A protein surface that mixes charged and oily side chains poses a chemical problem: covering the oily ones is favorable, but stripping water from the charged ones is costly. Here a 70-residue minibinder faced such a surface on the helices of a DUF892 family protein from Actinomycetes.

Target sequence: MKDGIAHTLRALHHGERRLERDLVAVSERHAGEHEVHHVATDLAAWSREHAGRLAEFAAAEGLRLDDDRPAPPPGEGPEGLLLLHDLRALHLAATENSLYWEMLAQVARATRDERLLELASDCHPQTLRQMRWTDTLIKQVSPQVLTSL

Starting binder sequence: PPEPITAADRDTLDPDEFQRRYNADMAWSFLRRRGYSPPEALRYAEAYVAEFGDEPFSYDRLIAFVEARQ

Structure prediction before any mutation:
Amino acid sequence: MKDGIAHTLRALHHGERRLERDLVAVSERHAGEHEVHHVATDLAAWSREHAGRLAEFAAAEGLRLDDDRPAPPPGEGPEGLLLLHDLRALHLAATENSLYWEMLAQVARATRDERLLELASDCHPQTLRQMRWTDTLIKQVSPQVLTSL
Amino acid sequence: PPEPITAADRDTLDPDEFQRRYNADMAWSFLRRRGYSPPEALRYAEAYVAEFGDEPFSYDRLIAFVEARQ
């Protein structure tokens, strides 16, 4: 496996594990917000599944994956802003993962790597759901939160 | 199952059509995770979109909508 592809797979695996942990933390932090609690839990499951698929792909290619580090703490601020800051952080993390999926899909097409293309094609739509949900909820909550301070 | 939304769809579909496609995809996916069979999840997702497809997705509204029809 070429070093650039291996580097990208490691980065994406780390990104998916980080996003899973962050989505679980957001789900628990906002348990009283039923929409956030249930949706973040389901979105976290997709990142867990993606990390598992990436690990299986890496193992089949003989690539070792490194241990993850803890994610940075969420942003700080008034408690009324906490959800909005969490959603921003989740959106940026999902967007980064989406770009890695695009990079992997493009290299898979160029090299005719059917297995890599299938992996990216199966997982990327769930990453887009993570991006869309966070963006939608940011739009819904921003007017009230930002005008209440 | 509904066709998964792609990054290209976000850039090329009419915004209302994209919202309806997104709502269908989200509804089907969440119902499947709740244990509904593929045809049940599709039927409920289509009914949800017929009523609320132009509005932002709401998990709580989806679940209430489905439970009222059981």
């Amino acid at each position: 496996m070429k070093d650039g592809i291996a580097h990208t797979l490691r980065a994406l695996h780390h990104g998916e594990r980080r996003l899973e942990r962050d989505l679980v933390a957001v789900s628990e932090r906002h348990a009283g917000e039923h929409e956030v609690h249930h949706v973040a839990t389901d979105l976290a499951a997709w990142s867990r599944e993606h990390a598992g698929r990436l690990a299986e792909f890496a193992a089949a290619e003989g690539l070792r994956l490194d241990d993850d580090r803890p994610a940075p703490p969420p942003g700080e601020g008034p408690e009324g802003l906490l959800l909005l800051h969490d959603l921003r952080a989740l959106h940026l993390a999902a967007t980064e993962n989406s770009l890695y999926w695009e990079m992997l899909a493009q290299v898979a097409r160029a090299t005719r790597d059917e297995r890599l293309l299938e992996l990216a094609s199966d997982c990327h739509p769930q990453t887009l759901r993570q991006m869309r949900w966070t963006d939608t909820l940011i739009k819904q909550v921003s007017p009230q939160v930002l005008t209440s301070l | 199952p509904p066709e998964p939304i792609t990054a290209a769809d976000r850039d090329t579909l009419d915004p209302d059509e994209f919202q309806r496609r997104y709502n269908a995809d989200m509804a089907w996916s969440f119902l499947r995770r709740r244990g509904y069979s593929p045809p049940e999840a599709l039927r409920y997702a289509e009914a949800y979109v017929a009523e609320f497809g132009d509005e932002p997705f709401s998990y709580d509204r989806l679940i209430a909508f489905v439970e009222a029809r059981q």

Every structure and binding outcome described here came from computation rather than experiment. Each trial made one or more swaps in the parent sequence, meaning the best binder up to that point. The starting binder could not be placed reliably on the target.

## Trial 1

Once A7→I + R10→M + Y22→V + Y59→F was introduced, the design became a weaker predicted binder. Neither version had a trustworthy placement, so contacts could not explain the decline.

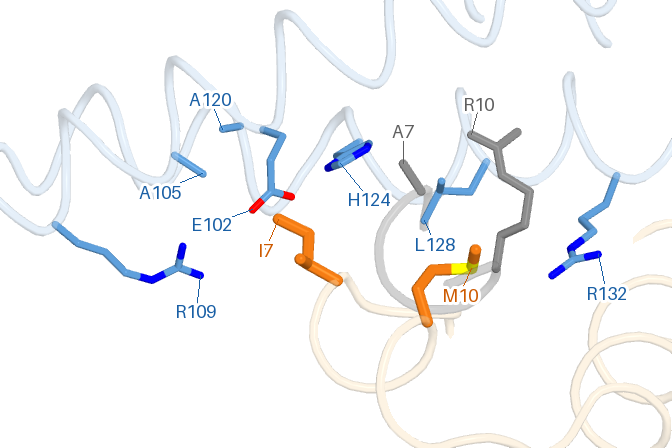
A7→I and R10→M near target L128 and R132, with the old binder laid onto the new pose, old side chains gray, new ones orange and target residues blue. Each close-up shows one of several predicted models, with close polar atoms joined by dashes; the text counts only contacts that most of the models share.

## Trial 2

With I5→L on the binder, computed affinity roughly matched that of the parent sequence. This loop swap exchanged similar oily side chains, left the binding geometry uncertain and was not kept.

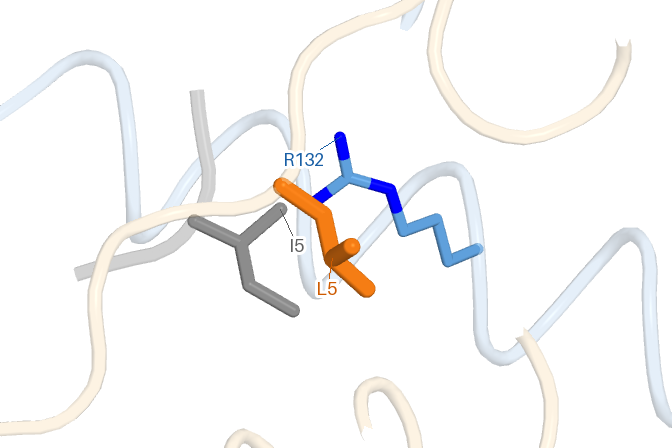
I5→L with target R132.

## Trial 3

What R33→K produced was weaker predicted binding. The swap preserved a positive charge in the binder's helix 2, and without a dependable model of either complex, the cause remained unclear.

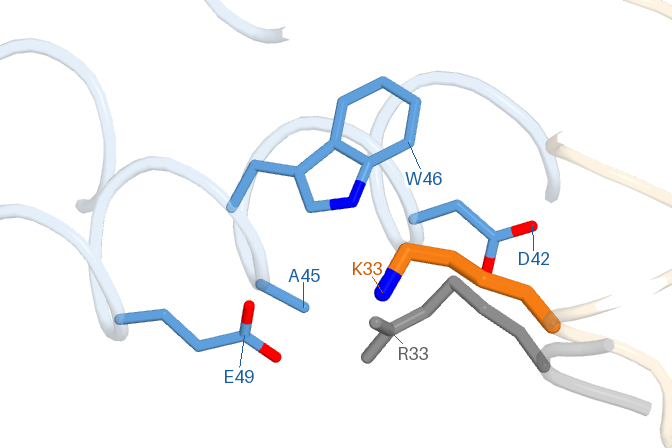
R33→K with target D42, A45, W46 and E49.

## Trial 4

Put simply, R10→E made the modelled binder stick more tightly. The complex now had a credible structure, in which the new glutamate on helix 1 lay against target R132 and formed a salt bridge with it. Reversing the charge probably replaced repulsion with attraction. This variant became the parent sequence.

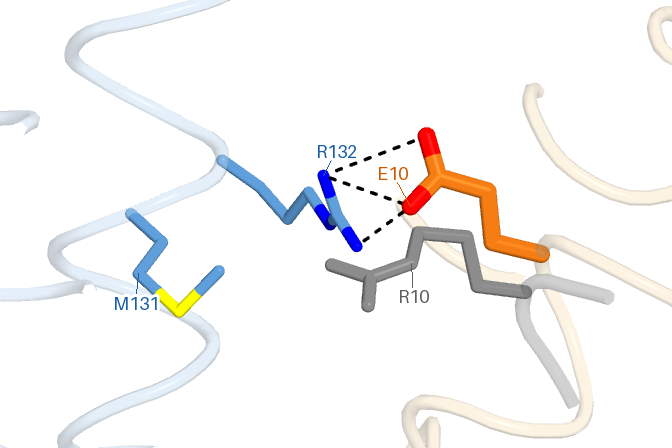
R10→E with target M131 and R132.

## Trial 5

The Y22→K mutant was expected to bind far less avidly than the parent sequence. The tyrosine, on helix 2, had rested against target R132 and hydrogen-bonded to the backbone of target W133. With lysine, no reliable placement remained, plausibly because a positive charge now faced the arginine.

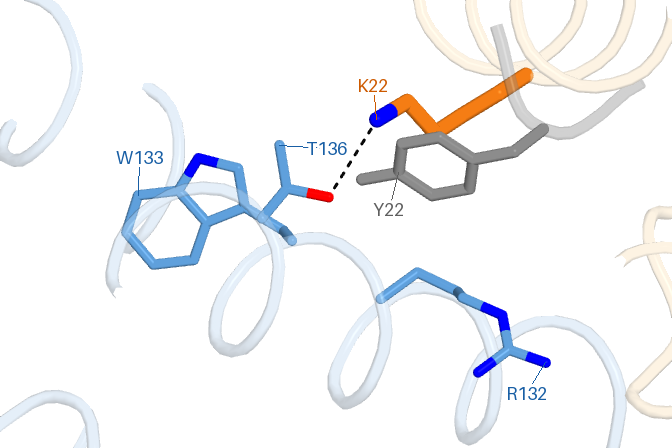
Y22→K with target R132, W133 and T136.

## Trial 6

Once I5→L was introduced again, now alongside binder E10, predicted binding became neither appreciably tighter nor weaker. Isoleucine had grazed target L128, and leucine only brushed target P125, L128 and R132. Such light contacts apparently mattered little, and the parent sequence stood.

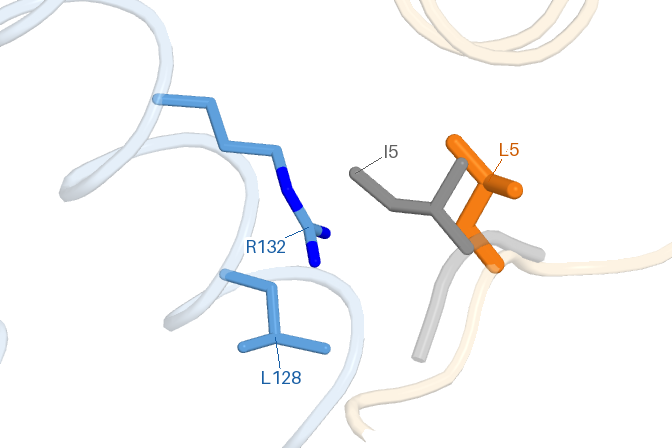
I5→L with target L128 and R132.

## Trial 7

With F30→Y on the binder, computed affinity decreased. The phenylalanine on helix 2 had pressed against target V39 and D42, whereas the variant's placement was uncertain. Tyrosine adds only a hydroxyl group, which suggests that this spot tolerated extra polarity or bulk poorly.

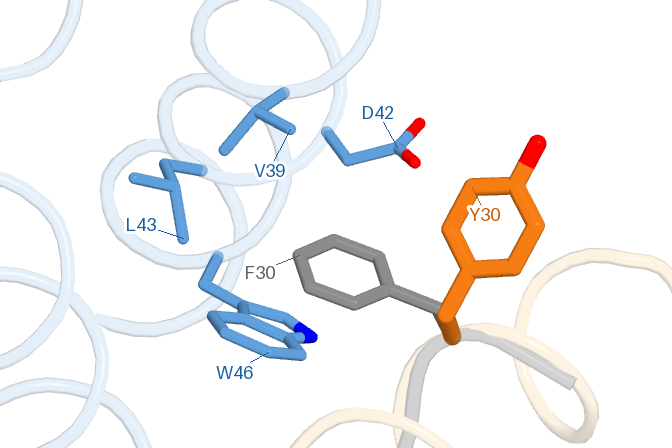
F30→Y with target V39, D42, L43 and W46.

## Trial 8

What A7→M + F18→M + F30→N + D60→G produced was much weaker predicted binding. Binder A7 had skimmed target L128, binder F18 had leaned on target R132, and binder F30 had covered target V39 and D42. On helix 4, binder D60 had hydrogen-bonded to target H34 and E35. The variant had no dependable placement, and no single swap could be blamed.

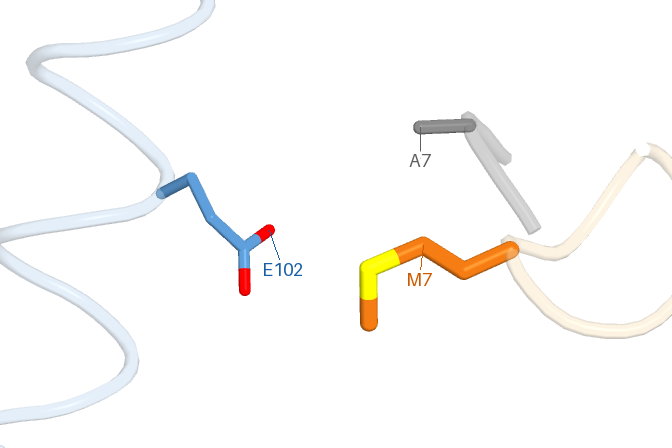
A7→M with target E102, the variant laid onto the earlier design's pose.

## Trial 9

Put simply, P4→K + S29→D + F30→R + P56→D made the modelled binder stick less tightly. In the binder's loops, P4 had rested on target P125, while P56 had grazed target T136 and Q140. Binder S29 had touched target W46 and hydrogen-bonded to target R129. Putting charges at these positions and in place of the oily F30 left the complex poorly defined, perhaps because charges are costly to bury, although their separate effects were unknown.

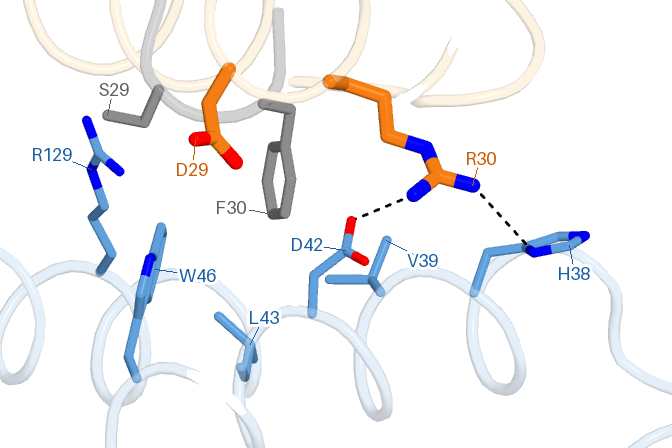
F30→R and S29→D with target V39, D42, W46 and R129.

## Trial 10

The P4→G + I5→V + D25→N + D60→N mutant was expected to bind about as well as the parent sequence. Binder G4 and V5 made only glancing contacts. On helix 2, N25 replaced a salt bridge to target R129 with a hydrogen bond and packing. Binder N60 lost the hydrogen bond to target H34 but removed a negative charge beside target E35. Gains and losses, including shifts elsewhere, may have cancelled, and none of the swaps was kept.

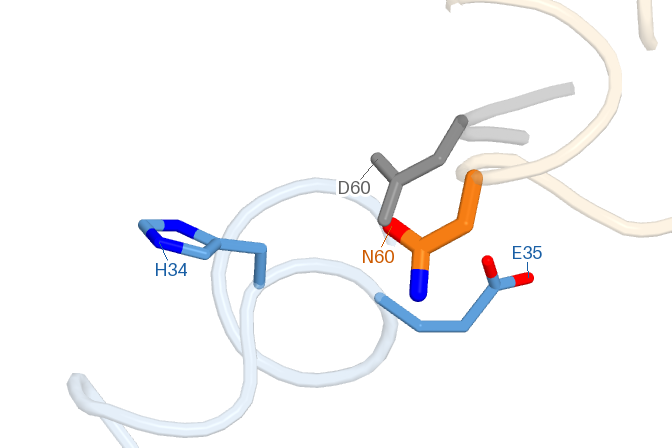
D60→N with target H34 and E35.

## Trial 11

Once A7→V was introduced, predicted binding stayed about the same. Valine on helix 1 settled against target H124 and L128, where alanine had scarcely reached L128. The added contact brought no evident benefit, so alanine stayed.

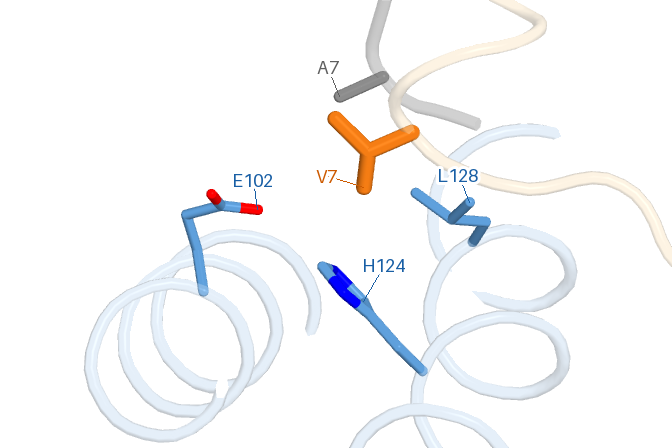
A7→V with target E102, H124 and L128.

## Trial 12

With Y22→D on the binder, computed affinity increased greatly. Aspartate gave up the hydrogen bond to the backbone of target W133, but stayed against target R132 and added a salt bridge to it. That arginine also gained a salt bridge from binder D25 and packing from binder I5 and M26, while losing its bridge to binder E10.

Lysine at the same position had done the opposite to predicted binding, so charge complementarity was the likeliest explanation. The variant became the parent sequence.

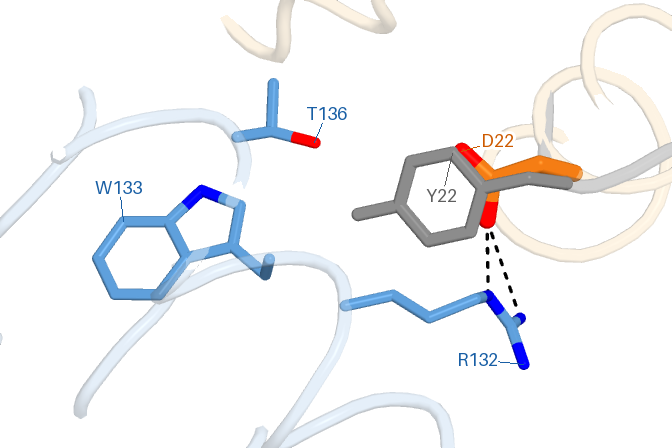
Y22→D with target R132, W133 and T136.

## Trial 13

What M26→G produced was weaker predicted binding. Methionine on helix 2 had lain across target R129, R132 and W133, while glycine hardly reached R129. Neighboring contacts rearranged, including a new salt bridge from binder D22 to target R129, but apparently could not offset the lost packing. Glycine's flexibility may also have loosened the helix.

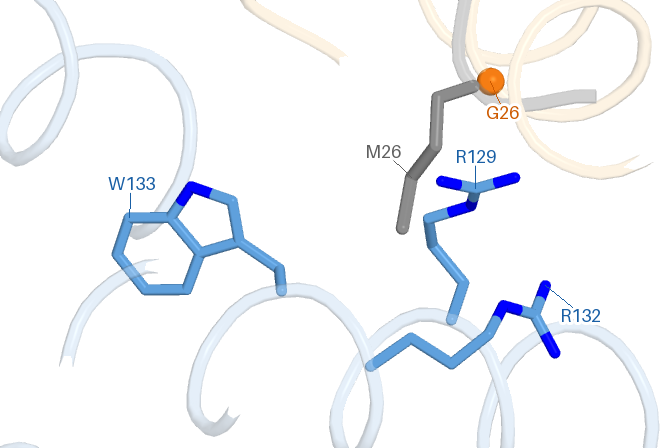
M26→G with target R129, R132 and W133.

## Trial 14

Put simply, I5→L + D25→Y + S29→A + D60→E made the modelled binder stick more tightly. Binder position 25 surrendered its salt bridges to target R129 and R132, but the tyrosine fitted against target W46, Q126 and R129 and hydrogen-bonded to Q126. Binder position 5 shifted from target R132 to R129, adding a hydrogen bond from its own backbone.

Binder A29 lost serine's hydrogen bond to target R129 and only brushed target W46. Binder E60 lay against target H34 and kept a backbone hydrogen bond to target E35, despite their like charges. Meanwhile, binder D22 came to bridge both target arginines.

Broad aromatic packing may have repaid the lost salt bridges, but no swap was isolated in this background. All four were carried into the new parent sequence.

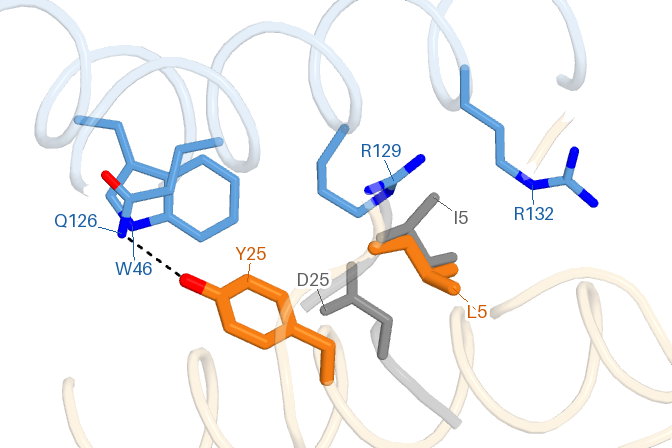
D25→Y and I5→L with target W46, Q126, R129 and R132.

## Trial 15

The L5→W mutant was expected to bind less avidly than the parent sequence. Tryptophan preserved leucine's contacts with target R129 and also reached target L128 and R132, while binder R33 lost contact with target A45. These changes did not clearly explain the decline.

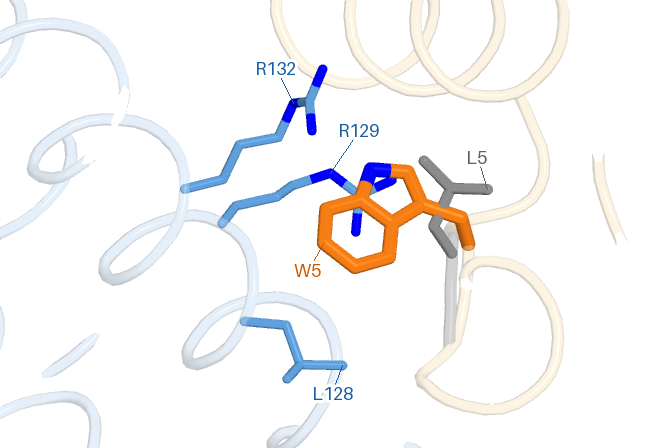
L5→W with target L128, R129 and R132.

## Trial 16

Once P4→M was introduced, the design became a far weaker predicted binder. Methionine still met target P125 and extended to Q126, and binder E10 regained its salt bridge. However, binder L5, D22 and Y25 lost packing against target R129, R132 and Q126, respectively. Since glycine had been tolerated here among other swaps, crowding by a long side chain seemed likelier than a strict need for proline.

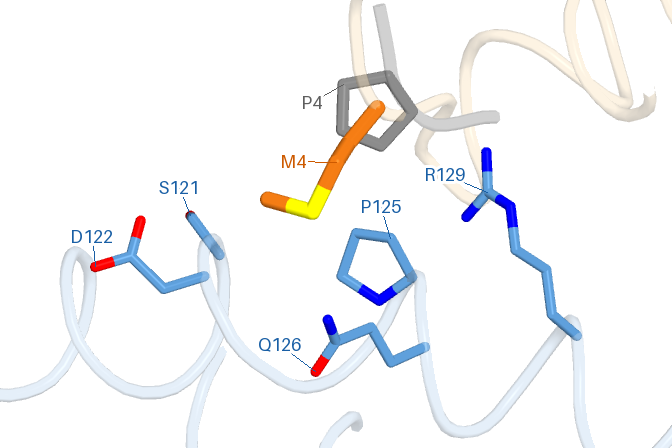
P4→M with target P125, Q126 and R129.

## Trial 17

With Y59→Q on the binder, computed affinity fell sharply. The tyrosine on helix 4 had rested against target H38, with its backbone hydrogen-bonded to target E35. The variant could not be positioned reliably. Glutamine offers the same backbone groups, so the missing ring was the probable cause.

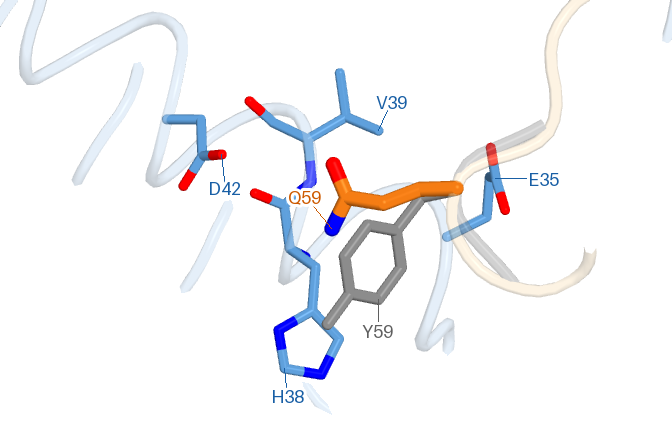
Y59→Q with target E35, H38, V39 and D42, the variant laid onto the earlier design's pose.

## What the target wants

The best design came from trial 14. It carried I5→L + R10→E + Y22→D + D25→Y + S29→A + D60→E, had a confidently modelled interface and was predicted to bind far better than the start.

Final binder sequence: PPEPLTAADEDTLDPDEFQRRDNAYMAWAFLRRRGYSPPEALRYAEAYVAEFGDEPFSYERLIAFVEARQ

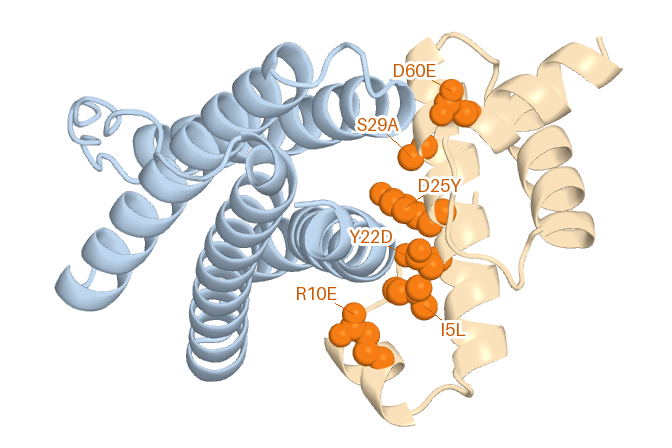
The whole final complex, with the target pale blue, the binder pale orange and side chains that differ from the start as orange spheres.

The predictions favored a binder whose helix 2 met target R129 and R132 with both negative charge and packing. That meant aspartate at binder position 22, a substantial nonpolar side chain such as methionine at 26 and, with its accompanying swaps, tyrosine at 25. Glutamate at binder position 10 helped early, although its salt bridge did not persist.

Around that center, the models favored phenylalanine at binder position 30 against target V39, D42 and W46, tyrosine at 59 against target H38, and a compact residue such as proline at 4 against target P125. Binder R33 and R34 supplied positive partners for target E49 and D42, respectively.

The predictions argued against a positive charge at binder position 22, glycine at 26, added polarity at 30, lysine at 33, loss of the ring at 59 and bulkier side chains at 4 or 5.